The binder covers a surface of loops, strands and a short stretch of helix on large ribosomal subunit protein bL25 from Candidatus Kryptonia. This surface mixes exposed aromatic and aliphatic side chains with acidic ones.

The target sequence is: MTEIVLNAEIRKTGKSASNRLRMMGKVPGIYYAPGDEPLPIAVKESELKNLIYTTEAHIVKLKLGDGKEFKCVLKEVEFDPVTDKPIHFDLYGLKAGAKITLEVPIVLVGKAPGVEKGGIIEHLLHTVEVECLSDAIPEHIEVDISNLDIGDSIHVRDLNVPGVKILENELAVVVAVVPPRGIELEAEAEAKPAEEAQPSAPSKPESE

The starting design, a 68-residue minibinder, is: DDERIFIIMYLLRRLQRRMARKDYDDREIRRLLRHIQRMLNRAKDDSDEMRSFRHDYRRLLREYRRRQ

Predicted complex (target, then binder):
Amino acid sequence: MTEIVLNAEIRKTGKSASNRLRMMGKVPGIYYAPGDEPLPIAVKESELKNLIYTTEAHIVKLKLGDGKEFKCVLKEVEFDPVTDKPIHFDLYGLKAGAKITLEVPIVLVGKAPGVEKGGIIEHLLHTVEVECLSDAIPEHIEVDISNLDIGDSIHVRDLNVPGVKILENELAVVVAVVPPRGIELEAEAEAKPAEEAQPSAPSKPESE
Amino acid sequence: DDERIFIIMYLLRRLQRRMARKDYDDREIRRLLRHIQRMLNRAKDDSDEMRSFRHDYRRLLREYRRRQ
């Protein structure tokens, strides 16, 4: 598991202070862990991007200016709905011998024969929540789609990840291949996905 | 660009998680839907990945509307 170093400073809380940090290219966040007081922190946006824009789970080495270091994982990020910039984040501290929960990315591998026939991949779970020890954190979970034809799906119960407990509904669909509109295999392929067939408006979302 | 892809993936995951909560906040769901929609509309590429994102978005939007 590759560690990413994140240099942070203690910050003042409050809307005005947080806005000033963002204007300076910093992102306010919070570190918390069982038995520790929450720490309001800020980091450079450029450093935070290394944790956000990745297909892998990472352990974070959080460094404070006073020399304190914490191992943690990224739990949440909030994005500005207009600028798409990160505006807040949560770090969860790792404790030796304790189990943690975190979101682990799913990476699809292989080529689905259903897609080659014009089917569409529905990637319904991009991440799954897992419970594991901190030294057993998977960087990602590979899901082989080489056997998915139109109408096939892979569910959470089909995943086998050594050393972790997957905290998702076993019946939840991870990935499915569905027919595009008008394909002759459509009726058979639409039998059982969690999403219903699209007999009505399959068009783009409403807007003003 | 690659950053846009990761943000869309993150927002879709958050939308799915928030919709699954028994006490979900309708305003938060609507904000997420609008944010994802805007990002999908600005994307110029028609890659298989972007088509999959658009399909996932439509599915989640339909599920949300059904619950209304």

All structures and binding effects here are computed, and none is measured. Each variant is compared with the baseline, the best design up to that point. At the start, binder helix 1 runs from target Tyr53 past Phe79 to Glu103, helix 2 meets the target loop around Pro81 and Asp84, and helix 3 lies along target Ile120 to His126.

## Variant 1: p.Arg13Lys/p.His35Phe

Binder Arg13, in helix 1, rests against target Glu103 and hydrogen-bonds to Thr127. Binder His35, in helix 2, contacts target Phe79 and Pro81 and hydrogen-bonds to Asp84. When both mutations are modeled, they appear to impair binding severely, and the baseline stays.

The variant has no reliable placement on the target, so its contacts cannot be read. Phenylalanine lacks histidine's hydrogen-bonding nitrogens, and lysine offers fewer donors than arginine, so either change could be responsible.

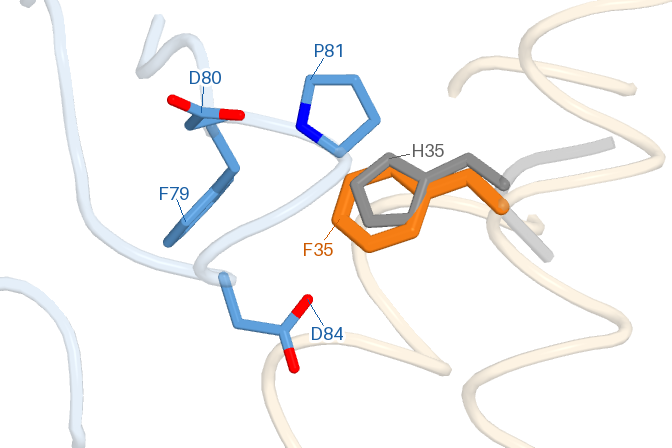
The site of p.His35Phe with target Phe79, Asp80, Pro81 and Asp84, showing the old side chain in gray, the new one in orange and target residues in blue. Only one of the repeated predictions is pictured each time, with dashes for its possible hydrogen bonds; some don't hold up in repeat predictions, and the text doesn't count them.

## Variant 2: p.His35Lys/p.Gln37Trp

Binder His35 again starts against target Phe79, Pro81 and Asp84, while Gln37, also in helix 2, has no lasting contact. Predicted binding with this pair worsens sharply, and it is dropped.

Once more the binder's position is uncertain. Both poor variants replace His35, which suggests that a small, polar ring suits this loop. Each carries a second mutation, however, so histidine's role remains an inference.

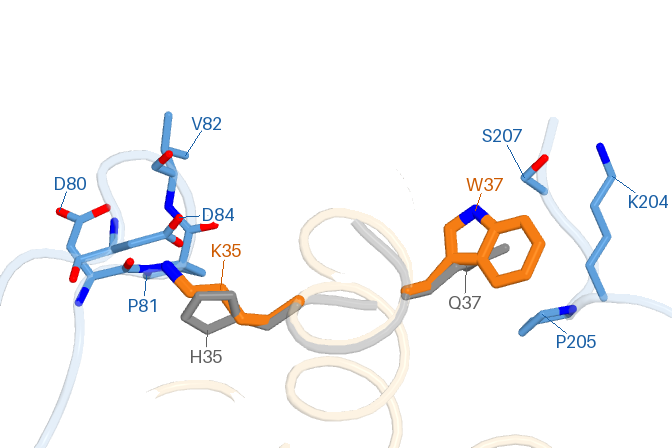
The p.His35Lys/p.Gln37Trp variant laid onto the earlier design's pose, with target residues including Asp80, Pro81, Val82 and Asp84.

## Variant 3: p.Tyr10Lys

Binder Tyr10, in helix 1, lies against target Val77 and Phe79 and hydrogen-bonds to the Val77 backbone. If lysine takes its place, binding is predicted to be better. This variant becomes the baseline.

Lys10 touches target Ile52 and Phe79. The hydrogen bond to Val77 disappears, as does one from binder Arg14 to the same residue's backbone. Lysine's flexible hydrocarbon stem may fit here more easily than a rigid ring, and its charge may suit the acidic surroundings. A design can lose hydrogen bonds and still improve in prediction.

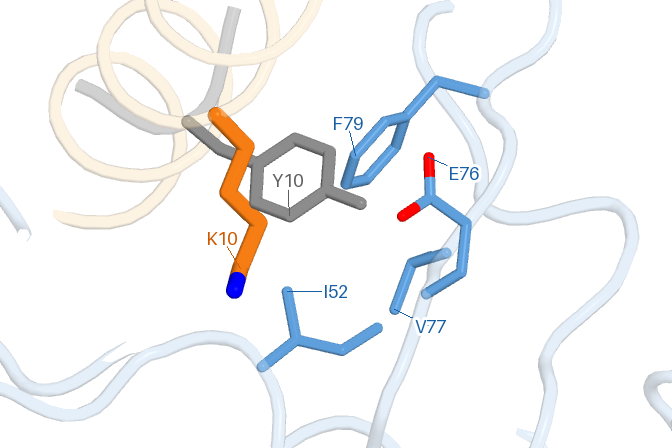
The site of p.Tyr10Lys with target Ile52, Glu76, Val77 and Phe79.

## Variant 4: p.Ser52Pro

In the current baseline, binder Ser52 in helix 3 hydrogen-bonds to the backbone of target His123. The modeling suggests that proline here hurts binding badly, so serine stays.

Pro52 only grazes target Ile121. Proline has neither a hydroxyl nor a backbone NH, and it can distort a helix, so the cost may come from both the lost bond and local strain. A salt bridge from binder Arg42 to target Asp84 reappears but does not compensate.

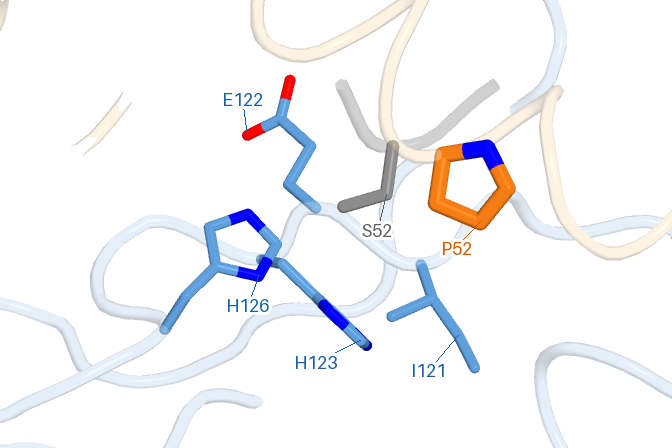
The site of p.Ser52Pro with target Ile121, Glu122, His123 and His126.

## Variant 5: p.Phe6Ile/p.His55Arg

Binder Phe6, in helix 1, covers target Tyr53, Thr54 and Thr55. Binder His55, in helix 3, sits against target Ile120 and Glu122. Carrying both mutations, the binder is predicted to outperform the baseline, and both go forward.

Ile6 keeps target Tyr53 and Thr54 but gives up Thr55. Arg55 leaves target Ile120 and forms a salt bridge with Glu122, and binder Arg42 regains its bridge to target Asp84. Arginine is more dependably charged than histidine, a plausible advantage beside glutamate, but neither mutation is tested alone.

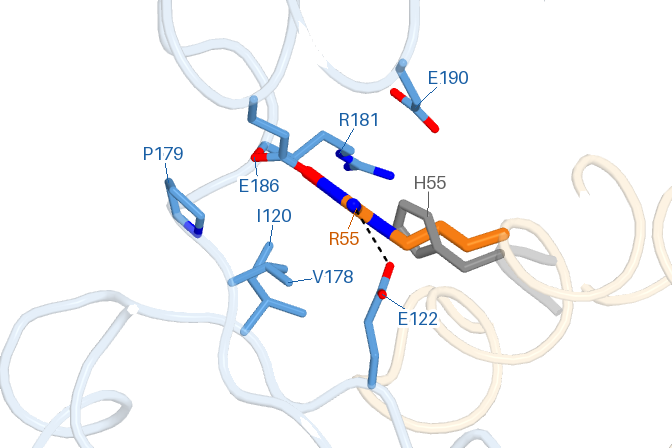
The site of p.His55Arg with target residues including Ile120 and Glu122.

## Variant 6: p.Asp2Phe

Binder Asp2, at the start of helix 1, makes no consistent contact with the target. Modeled as phenylalanine, this position appears to enhance binding, and the variant becomes the baseline.

Phe2 lies across target Tyr53, Thr54 and Thr55, the patch that binder Phe6 once covered, while binder Ile6 lets go of Thr54. The gain probably comes from burying the tyrosine ring and threonine surfaces under an aromatic side chain, a job for which a short, charged aspartate is poorly suited.

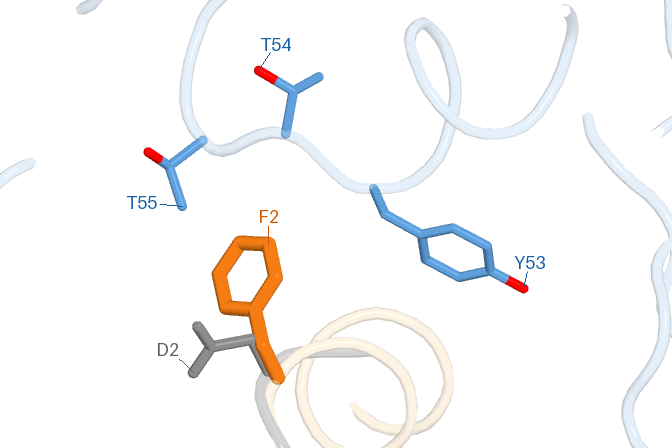
The site of p.Asp2Phe with target Tyr53, Thr54 and Thr55.

## Variant 7: p.Arg17Lys

Binder Arg17, in helix 1, forms salt bridges with target Glu103 and Glu129. Predicted binding with lysine holds about level, and the baseline keeps arginine.

Lys17 pairs with the same glutamates, suggesting that positive charge matters more here than the shape of the charged group. Binder Ser52 loses its hydrogen bond to target His123 without evident cost, so that bond alone is unlikely to explain the result with proline.

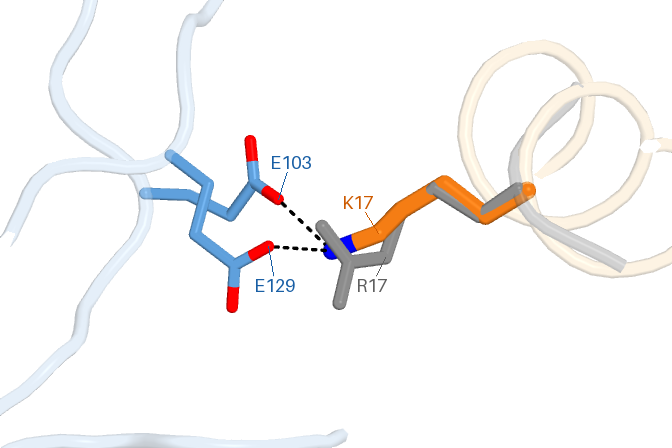
The site of p.Arg17Lys with target Glu103 and Glu129.

## Variant 8: p.Asp56Asn

Binder Asp56, in helix 3, just brushes target Leu124. If it becomes asparagine, binding is expected to be comparable, and the baseline is unchanged.

Asn56 makes the same glancing contact. The two side chains are similar in size, and the charge probably matters little at this edge of the interface.

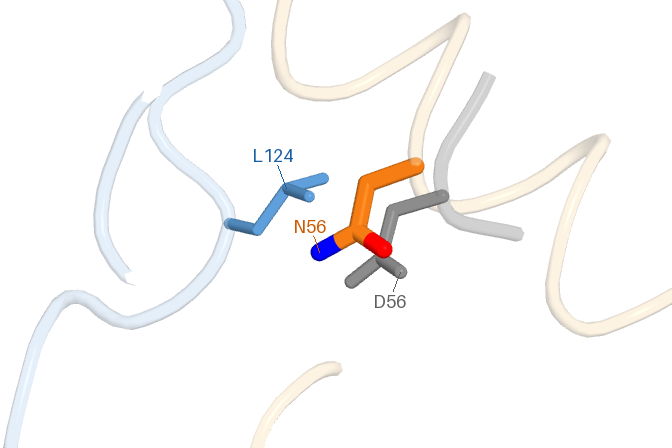
The site of p.Asp56Asn with target Leu124.

## Variant 9: p.Ile7Tyr/p.Arg18Asn

Both positions are in helix 1, where binder Ile7 nestles against target Tyr53 and Phe79, and binder Arg18 skims target Glu76. In the prediction, the pair seems to do great harm to binding, and it is set aside.

Tyr7 keeps target Phe79, leaves Tyr53 and reaches Asp84 with a hydrogen bond, while Asn18 has no regular partner. The whole binder shifts. Binder Glu3, Arg55 and Arg59 gain contacts with target Lys49, Ile120 and Leu124, respectively. Meanwhile binder His35 loses target Phe79, and binder Arg38 loses target Val82 and its salt bridge to Asp84. The bulky tyrosine may displace helix 2, though removing the charge at position 18 could also contribute.

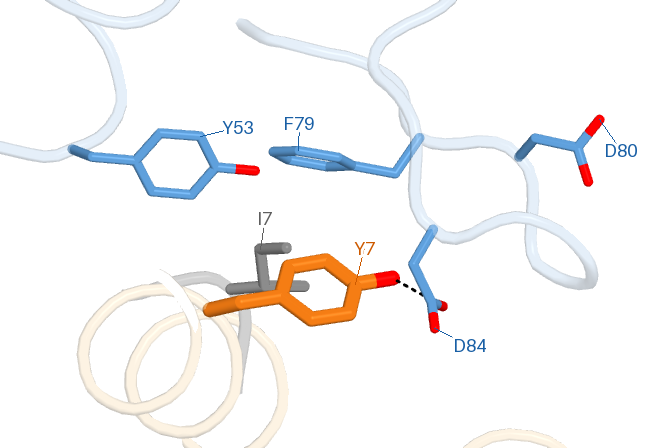
The site of p.Ile7Tyr with target Tyr53, Phe79, Asp80 and Asp84.

## Variant 10: p.Met9Ile

Binder Met9, in helix 1, leans on target His126. With isoleucine, the binder roughly matches the baseline in predicted binding, and methionine is retained.

Ile9 touches the same histidine, so either nonpolar side chain seems adequate. Binder Arg38 loses target Val82 and its bridge to Asp84, and binder Ser52 loses its bond to target His123. The Arg38 losses in the previous variant are therefore unlikely to be the whole cause of its decline.

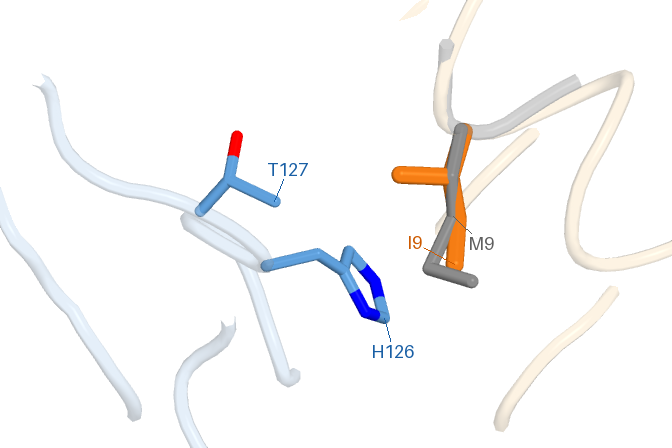
The site of p.Met9Ile with target His126 and Thr127.

## Variant 11: p.Glu3Asn/p.Ile6Leu

Binder Glu3 and Ile6, about a turn apart in helix 1, both touch target Tyr53. Modeled together, the mutations appear to weaken binding greatly, and neither is kept.

Asn3 and Leu6 still touch target Tyr53, and Leu6 adds Thr54, while binder Arg38 slips off target Val82. These small contact changes do not explain so large a drop, and the two mutations cannot be separated.

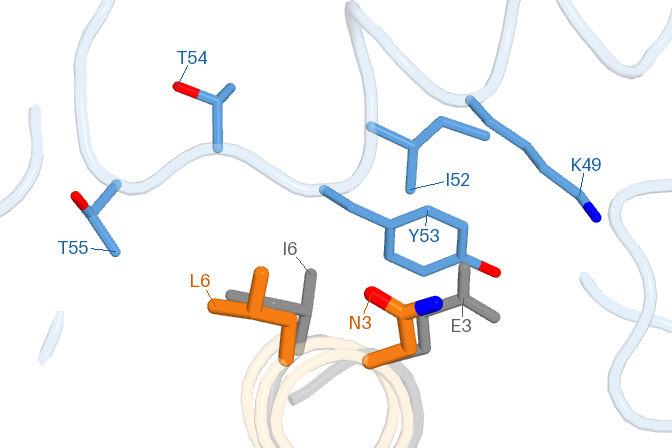
The sites of p.Glu3Asn/p.Ile6Leu with target Lys49, Ile52, Tyr53, Thr54 and Thr55.

## Variant 12: p.Phe2Ser/p.Ile6His

Binder Phe2 spans target Tyr53, Thr54 and Thr55, with binder Ile6 beside it on Tyr53. Computed binding with this pair worsens markedly, so the baseline stands.

Ser2 makes no sustained contact. His6 touches target Tyr53 and Thr54 and hydrogen-bonds to the Thr54 backbone, and binder Arg38 again loses target Val82. Losing the nonpolar cover on this patch is a likely cause, consistent with the predicted gain from p.Asp2Phe alone, though histidine may carry its own cost.

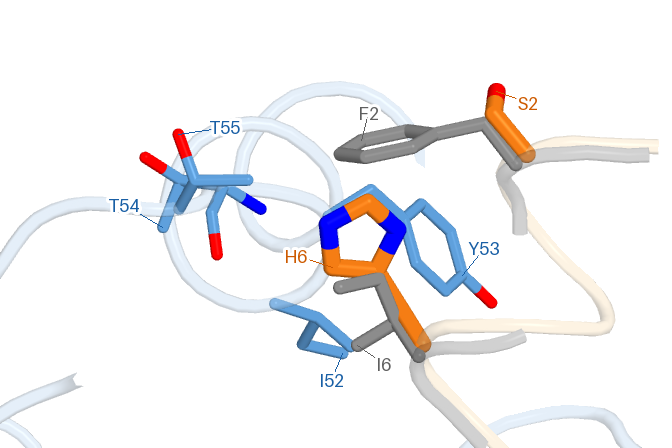
The sites of p.Phe2Ser/p.Ile6His with target Ile52, Tyr53, Thr54 and Thr55.

## Variant 13: p.Arg14Lys/p.Met19Leu

In helix 1, binder Arg14 now makes only faint contact with target Glu76, Val77 and Glu78, and binder Met19 has no steady partner. If both mutations are made, predicted binding stays about the same, and they are not carried forward.

Lys14 forms a salt bridge with target Glu76, while Leu19 stays out of the interface. The bridge may add little because pairing charges means giving up favorable interactions with water.

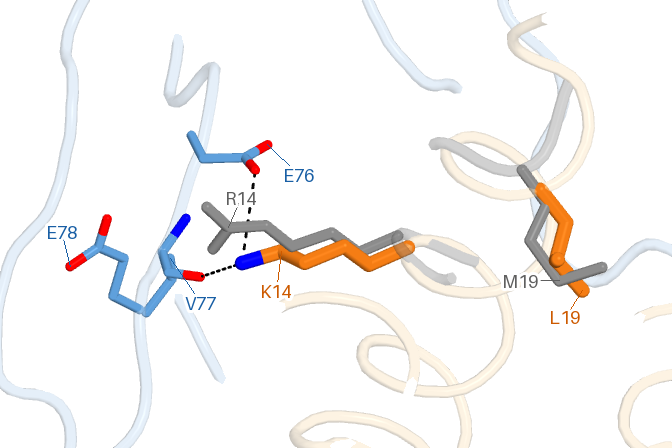
The sites of p.Arg14Lys/p.Met19Leu with target Glu76, Val77 and Glu78.

## Variant 14: p.Glu49Val

Binder Glu49, in helix 3, has no persistent target contact. Valine here seems not to matter for predicted binding, and glutamate stays.

Val49 grazes target His126, binder Met9 gains target Thr127, and binder Arg42 loses its bridge to target Asp84. These changes may be individually minor or may offset one another.

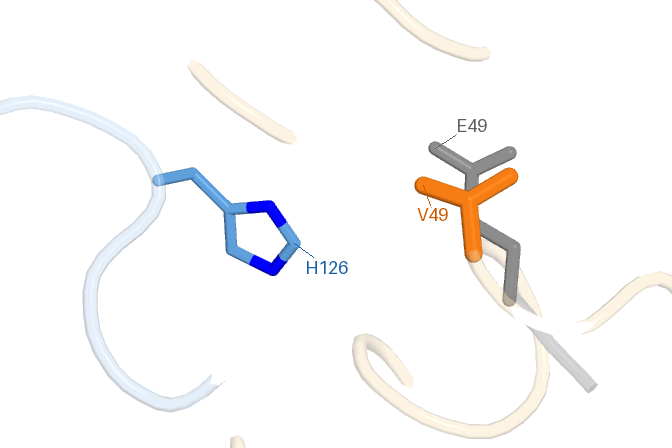
The site of p.Glu49Val with target His126.

## Variant 15: p.Arg42Lys

Binder Arg42, in helix 2, forms a salt bridge with target Asp84. The lysine version is predicted to bind about as well as the baseline, which remains in place.

Lys42 only just reaches target Asp84. The bridge comes and goes across variants and is probably dispensable, perhaps because binder His35 and Arg38 also engage that aspartate.

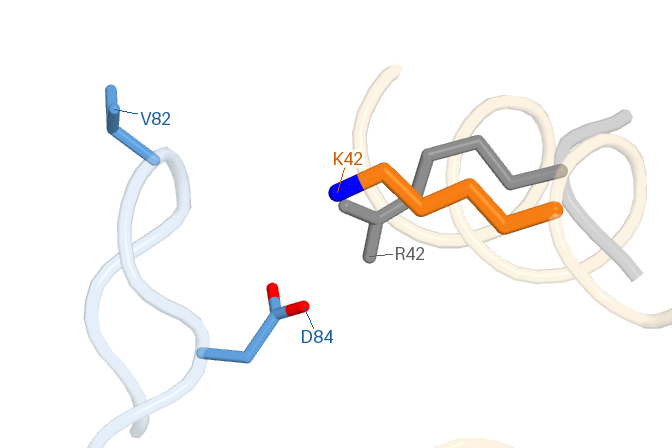
The site of p.Arg42Lys with target Val82 and Asp84.

## The final design

The best design is variant 6, carrying p.Asp2Phe/p.Phe6Ile/p.Tyr10Lys/p.His55Arg. It is predicted to bind far better than the starting design, and its interface is modeled with confidence.

Its sequence is: DFERIIIIMKLLRRLQRRMARKDYDDREIRRLLRHIQRMLNRAKDDSDEMRSFRRDYRRLLREYRRRQ

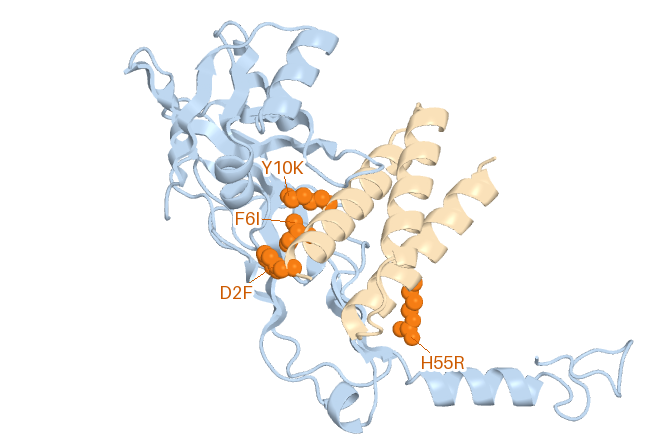
The whole final complex, with the target in pale blue, the binder in pale orange and the side chains that differ from the start as orange spheres.

## What the predictions favor

The predictions favor nonpolar cover on target Tyr53, Thr54, Thr55 and Phe79. Binder helix 1 supplies it with an aromatic ring at position 2, isoleucines at 6 and 7, and the stem of Lys10, which also reaches target Ile52. Target His126 is met by binder Phe53 and by either methionine or isoleucine at position 9.

The target's acidic residues appear to suit positive partners: binder Arg13 at target Glu103 and Glu168, arginine or lysine at binder position 17 facing target Glu103 and Glu129, and binder Arg55 at target Glu122. The loop around target Pro81 and Asp84 is held by binder His35 and Arg38, with Met39 and Arg42 alongside. Binder positions 14, 19, 42, 49 and 56 tolerate the substitutions tried, without predicted gain.

The clearest thing to avoid is proline at binder position 52. The predictions also argue against replacing Arg13 or His35, enlarging Ile7, altering Glu3 or Ile6, or making position 2 small and polar, though these warnings rest mostly on paired mutations.